Side-chain swaps in a nanobody against HapK

The target was HapK, a REDY-like protein from Actinomycetota, or possibly one domain of it. The site was a mostly helical surface mixing charged and nonpolar side chains, with a loop at its edge.

Target sequence: MTRVFFFNRLSEGVEGADYERWVREVDYPKARSIPSVRSYEVIRVDGPLRDSGVDYDYIEVVEIEDLDHYRSDLAALPGREEFVTELRSYVGPADAVHGTLIE

Starting nanobody: EVQLVESGGGLVQAGGFLRLSCELRGSTSSGIVSAWFRQAPGKEREFVAGMLFNGSTTEFVKGRFTISRDNAKSTVYLQMSSLKPEDTAIYFCARGFSLLLLARGEGADYWGRGTQVTVSS

Predicted starting complex, target first:
Amino acid sequence: MTRVFFFNRLSEGVEGADYERWVREVDYPKARSIPSVRSYEVIRVDGPLRDSGVDYDYIEVVEIEDLDHYRSDLAALPGREEFVTELRSYVGPADAVHGTLIE
Amino acid sequence: EVQLVESGGGLVQAGGFLRLSCELRGSTSSGIVSAWFRQAPGKEREFVAGMLFNGSTTEFVKGRFTISRDNAKSTVYLQMSSLKPEDTAIYFCARGFSLLLLARGEGADYWGRGTQVTVSS
Repeated sequence: MTRVFFFNRLSEGVEGADYERWVREVDYPKARSIPSVRSYEVIRVDGPLRDSGVDYDYIEVVEIEDLDHYRSDLAALPGREEFVTELRSYVGPADAVHGTLIE
Repeated sequence: EVQLVESGGGLVQAGGFLRLSCELRGSTSSGIVSAWFRQAPGKEREFVAGMLFNGSTTEFVKGRFTISRDNAKSTVYLQMSSLKPEDTAIYFCARGFSLLLLARGEGADYWGRGTQVTVSS
């Protein structure tokens, strides 16, 4: 059980509401159709919990079977280049990590 | 209250050039995705070119038509070159939130009324 986290910032000049509409109408259908993806959620960051200087606008949370299947599915995704280009127009380069739930 | 106003259409000889303009009135939002479409008599409306708000473009009529913008004027352009009689159509601009959807004729929030382009042989 592998989870992937993407930490994103809105691109300059982008309204959050425009990205969120895109997430609902384009991102969710596309991402959730990937065979190895068990769940996909985008979380709006409403603010820091502490005075820590956190500077992300959105967090993508992906639950996947495993990295090998996920990478294979992404490489075979129809329209991947166009999808990634559009995604990057909304959010800038993300920090990303993957990990395993401690049960 | 958002309105799209196309201009720049007209009659032009084959091999010629034309620049269409699409002025956005009522909003200056930089987050709007723009596209051009065309529709010839008796045919379905088809995607011509689109631009993401970060400036990335996608063009159906490669090498001859270029989409560009002037943010100071809230205007998007379609520069058409090497025009052929088959380019004769009404040209429409559109705004939406996804170029992927606009390219399929979906997801348009606003359409212009269209401007006629006629290319004579």

All structures and binding changes described here were predicted by computation, not observed. Numbering runs sequentially along each chain, without an antibody numbering scheme. Each design was compared with the parent sequence, meaning the best one up to that point. Swaps are always in the binder, and the residues they touch belong to the target.

The first design was S98→V/L101→Y in CDR3, where S98 hydrogen-bonded to E86 and L101 packed against V26. After these swaps, the binder was predicted to hold the target more loosely than the parent sequence did. No reliable pose emerged. Valine lacks serine's hydroxyl and tyrosine is bulkier than leucine, so either could have been responsible.

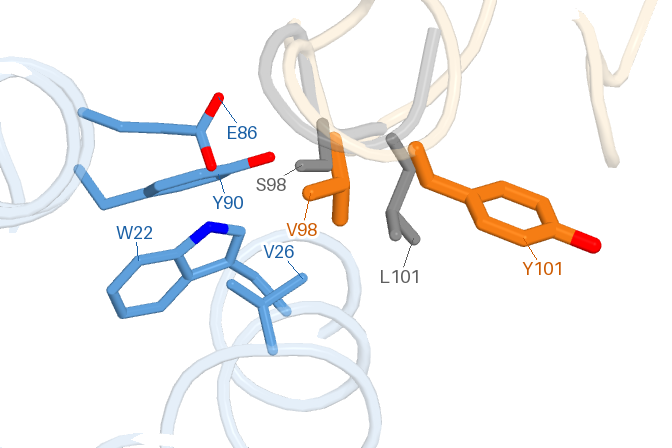
S98→V/L101→Y with target W22, V26, E86 and Y90, showing old side chains in gray, new ones in orange and target residues in blue. Here and below, any dashes link polar atoms that lie close in one sampled model; some don't hold up in repeat predictions, and the text doesn't count them.

F97→E replaced a CDR3 ring that lay against R21, W22 and E25, while its backbone hydrogen-bonded to Y90. The variant was classed as affinity-lowering in the prediction, and its placement was uncertain. Glutamate might have paired with R21, but it probably sacrificed aromatic packing and brought a negative charge close to E25.

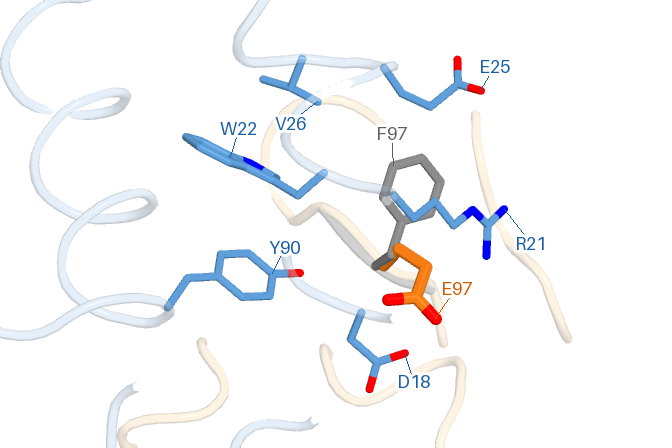
F97→E with target R21, W22, E25 and Y90.

L99→R changed a CDR3 residue whose backbone hydrogen-bonded to E86. Introducing it decreased predicted affinity and left no dependable pose. Arginine retains the same backbone groups, so that contact alone did not explain the loss.

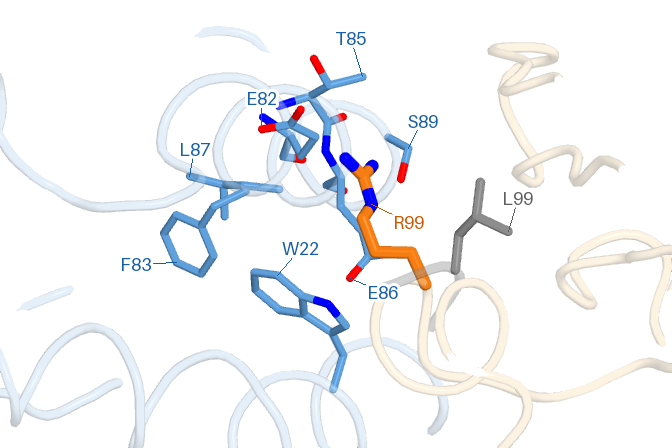
L99→R with target W22, E82, E86 and S89.

L100→I altered the next residue, which packed against E82, F83 and E86 and also bonded to E86 through its backbone. The binder was now predicted to grip more tightly, and this became the parent sequence. I100 kept those contacts except the one with F83. The gain had no obvious source, though branching nearer the backbone may have steadied the loop.

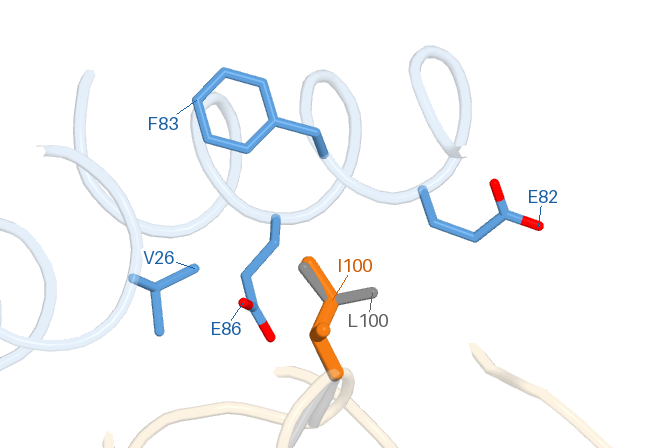
L100→I with target E82, F83 and E86.

S56→G/L99→G removed the side chains of S56 in CDR2, which grazed T85, and L99, whose backbone bonded to E86. The prediction marked the pair as strongly affinity-lowering. The binder could not be placed reliably. Glycine may have made either loop too flexible, but the effects were not separated.

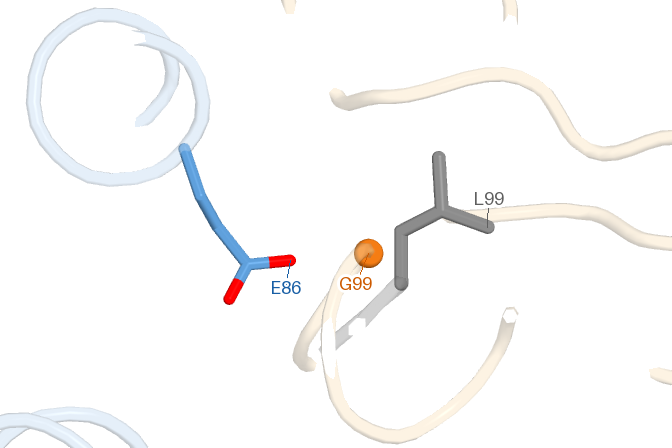
L99→G with target E86.

In I100→N/D109→G, both in CDR3, the isoleucine had packed against E82 and E86 and the aspartate had formed a salt bridge with R21. Introducing the pair sharply decreased computed affinity, with no trustworthy pose. Poorer nonpolar packing, the missing charge or both could have accounted for this.

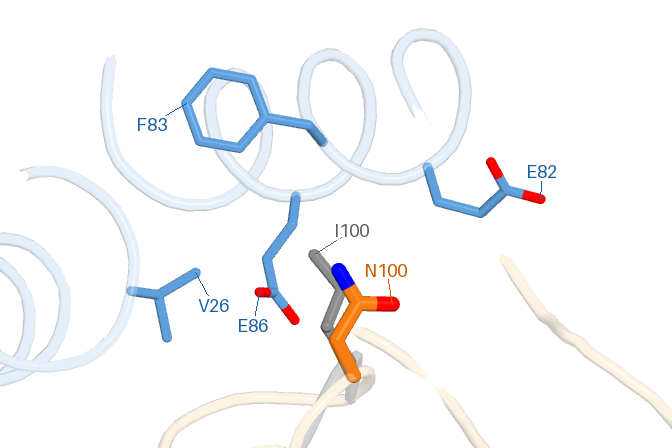
I100→N with target V26, E82, F83 and E86.

L101→I exchanged the leucine resting on V26 for its isomer. After the swap, the binder was expected to hold on far more loosely, and it found no convincing position. Together with the earlier tyrosine design, this suggested that the spot needed leucine's shape as well as its hydrophobicity.

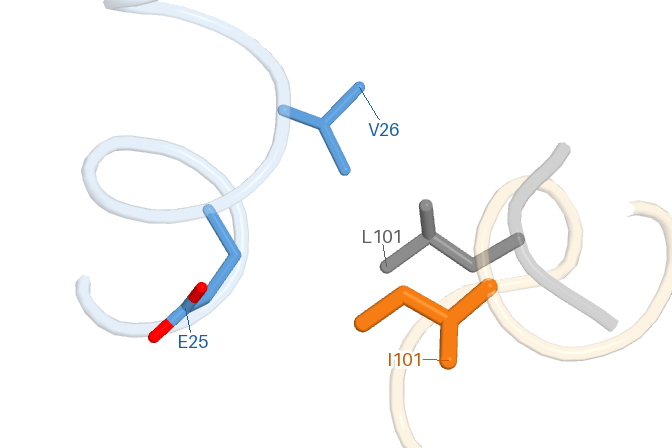
L101→I with target E25 and V26.

G31→D added a side chain in CDR1, where glycine brushed G13 and Y90. This was predicted to be strongly affinity-lowering, and the pose was unresolved. There may have been no room for aspartate, or the loop may have needed a backbone bend that glycine adopts easily.

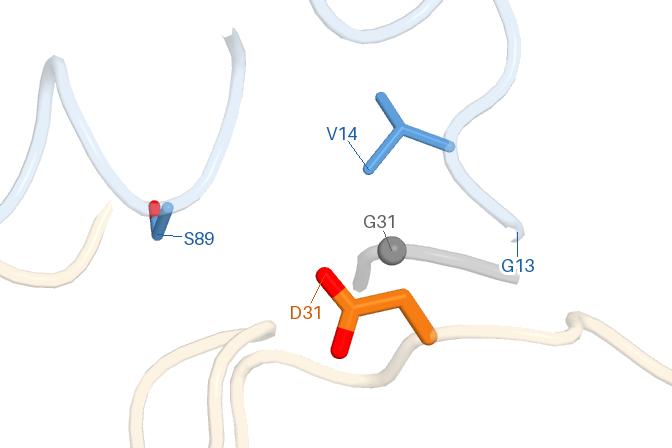
G31→D with target G13, V14 and S89.

F53→P replaced the CDR2 ring that packed against V14. Introducing proline increased predicted affinity, and the swap was carried forward. P53 sat against S89 and Y90 instead. Its compact nonpolar ring probably suited that surface and may also have stiffened the loop.

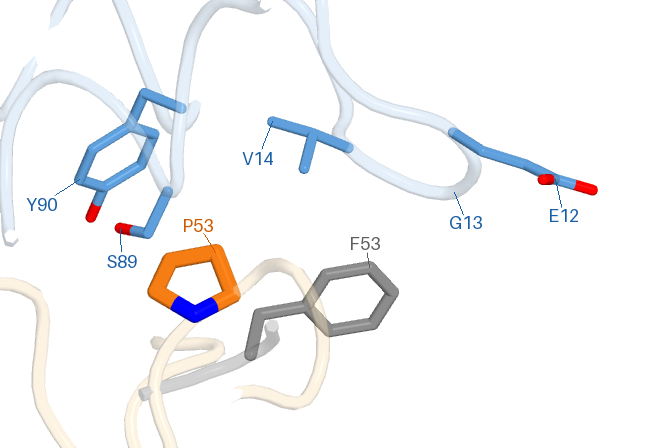
F53→P with target V14, S89 and Y90.

S98→R put a long, positive side chain in place of the serine bonded to E86. The modelled hold on the target became much looser. R98 did form a salt bridge with E86 and pack against V26, and the binder's N54 gained a hydrogen bond to the R88 backbone. However, L99 and I100 lost their backbone bonds to E86, and I100 stopped packing against it. The salt bridge apparently came at the cost of a more valuable arrangement.

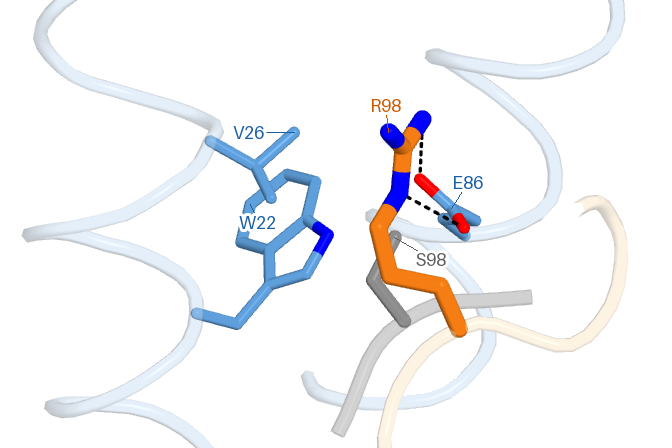
S98→R with target W22, V26 and E86.

L52→P changed a CDR2 leucine that packed against E86 and S89. The prediction classed it as strongly affinity-lowering and offered no secure pose. Proline has less reach and restricts the backbone, and either property could have disturbed this contact.

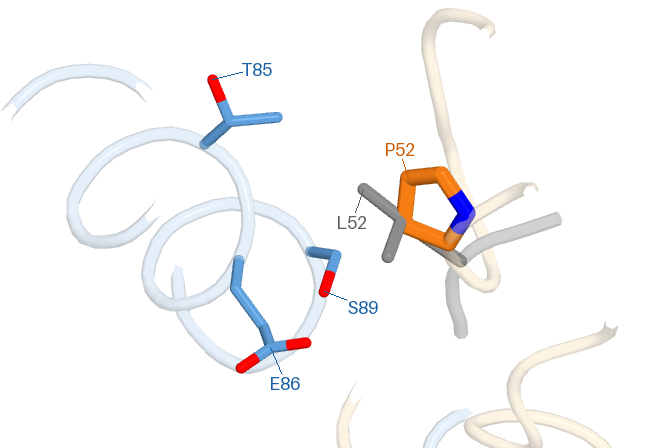
L52→P with target T85, E86 and S89.

L99→N placed a small amide on the backbone that bonded to E86. Introducing it greatly decreased computed affinity, and the binder had no settled placement. Since the arginine and glycine designs had also scored poorly, leucine's nonpolar bulk may have supported the loop's shape.

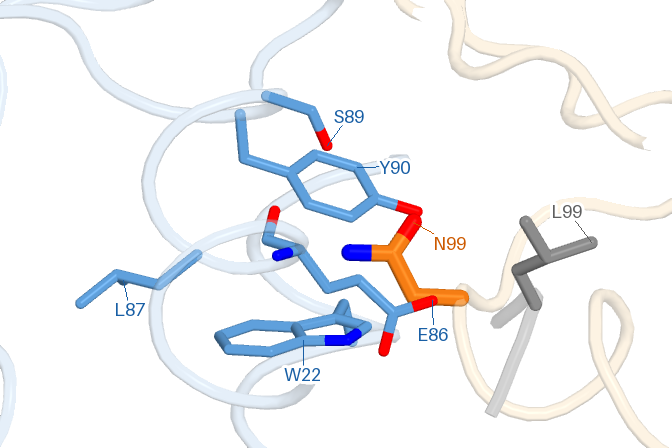
L99→N with target W22, E86, S89 and Y90.

S29→E added a negative charge in CDR1, at a serine with no lasting target contact. The binder was then predicted to hold on far more loosely, without a reliable pose. No lost contact explained this, although repulsion from the largely acidic site was plausible.

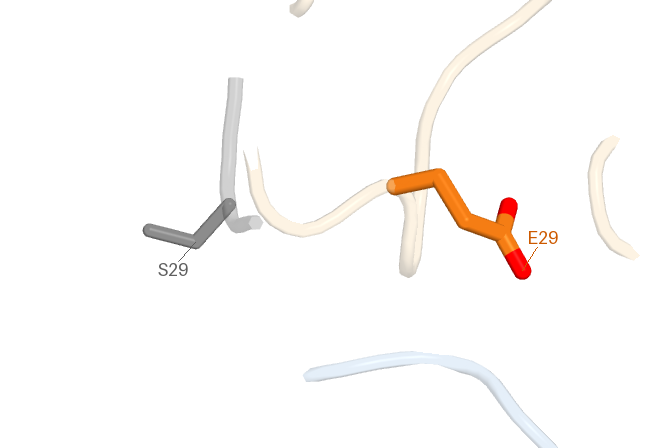
S29→E, with no target residue near enough to be drawn.

P53→D replaced the proline lying against S89 and Y90. It was computed to be strongly affinity-lowering, and the docking was uncertain. Phenylalanine and proline had both offered nonpolar surface here, whereas a carboxylate would be costly to shield from water.

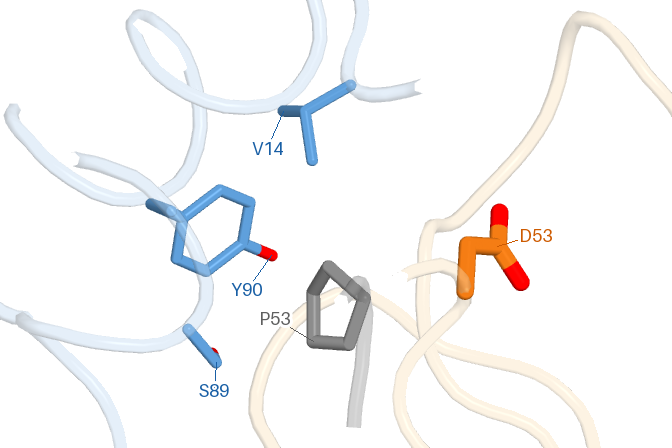
P53→D with target V14, S89 and Y90.

S29→R returned to the CDR1 serine that made no steady contact. Introducing arginine increased predicted affinity, giving a new parent sequence. R29 formed a salt bridge with D18. Set beside the glutamate result, this suggested that the position favored positive charge.

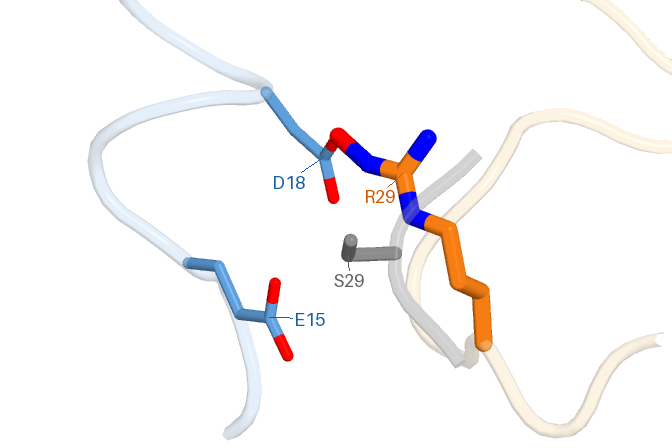
S29→R with target E15 and D18.

S56→T added a methyl group to a CDR2 serine that by now had no consistent target contact. The binder was expected to hold on about as tightly as the parent sequence, which was retained. T56 only skimmed T85, probably too lightly to matter.

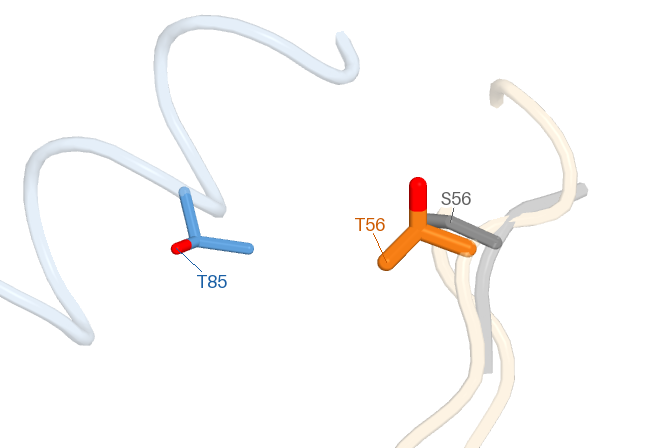
S56→T with target T85.

N54→M/S98→N changed the CDR2 asparagine packed against S89 and the CDR3 serine bonded to E86. The pair was predicted to be strongly affinity-lowering and gave no credible pose. Neither swap could be blamed alone, but the result fitted the idea that position 98 needed serine's small size and hydroxyl.

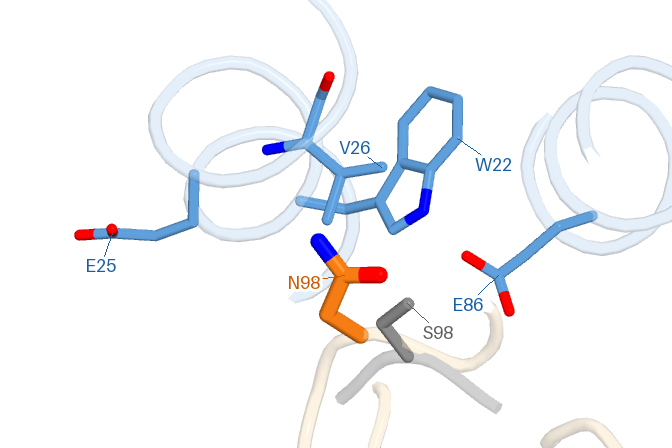
S98→N with target W22, V26 and E86.

A103→R/R104→K altered neighboring CDR3 residues, neither in steady contact with the target. Introducing them increased computed affinity, and both were kept. R103 formed a salt bridge with E82, while K104 made no lasting contact. Elsewhere, the binder's I32 came to pack against D18, and N54 gained a backbone-to-backbone hydrogen bond with S89. The salt bridge was a plausible contributor, but neither swap was tried alone.

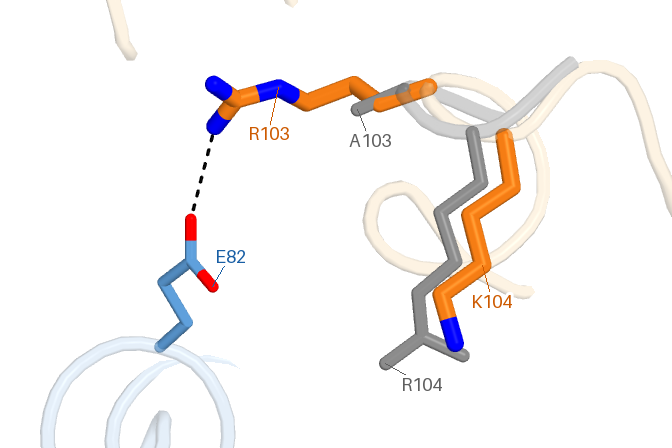
A103→R/R104→K with target E82.

V33→M lengthened a CDR1 side chain that lightly touched Y90. After this swap, the binder was predicted to hold on more loosely, so the parent sequence stood. M33 made no steady target contact, and P53 lost its packing against S89. The longer side chain may have nudged CDR2 out of place.

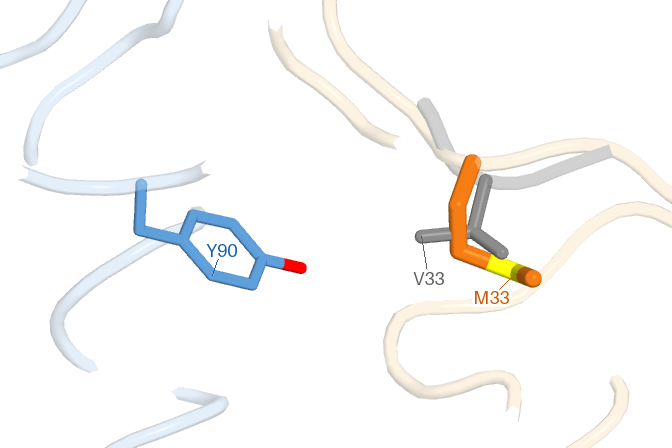
V33→M with target Y90.

The best design overall carried S29→R/F53→P/L100→I/A103→R/R104→K. Its predicted binding was far better than that of the starting nanobody, and its interface was modelled with confidence. In this model, however, R29 lay near the like-charged R21 of the target and its D18 salt bridge was not evident, leaving that pairing in doubt.

Final nanobody: EVQLVESGGGLVQAGGFLRLSCELRGSTRSGIVSAWFRQAPGKEREFVAGMLPNGSTTEFVKGRFTISRDNAKSTVYLQMSSLKPEDTAIYFCARGFSLILLRKGEGADYWGRGTQVTVSS

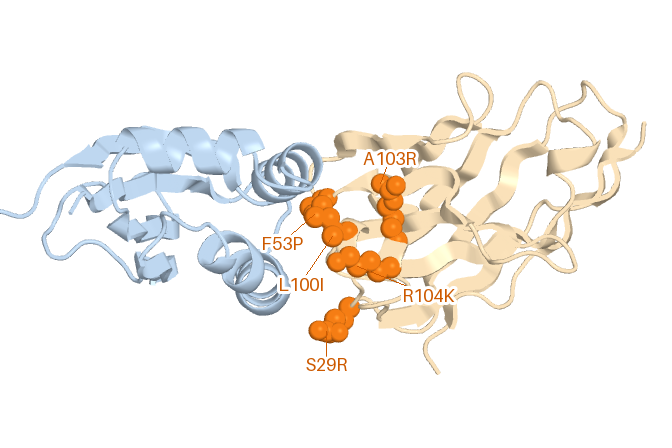
The final complex, with the target in pale blue, the binder in pale orange and side chains that differ from the start as orange spheres.

The predictions favored a binder whose CDR3 gathered around the target's E86, hydrogen-bonding to it through a small serine at 98 and the backbone of 99 and 100. Around that center they favored an aromatic ring at 97 against R21, W22 and E25, leucine at 99, isoleucine at 100 against E82 and E86, and leucine at 101 against V26. In CDR2, leucine at 52 and proline at 53 covered the surface from T85 to Y90, with N54 bonded to S89. In CDR1, I32 rested on V14 and D18, and glycine at 31 and valine at 33 were best left alone.

Charge was favored at the rim, with arginine at 29 and, on the evidence of paired swaps, arginine at 103 facing E82 and aspartate at 109 facing R21. The predictions argued against acidic side chains at 29, 31, 53 and 97, proline at 52, and polar replacements for L99. They also disfavored isoleucine at 101, despite its likeness to leucine, and a salt bridge from 98 that displaced the backbone bonds to E86.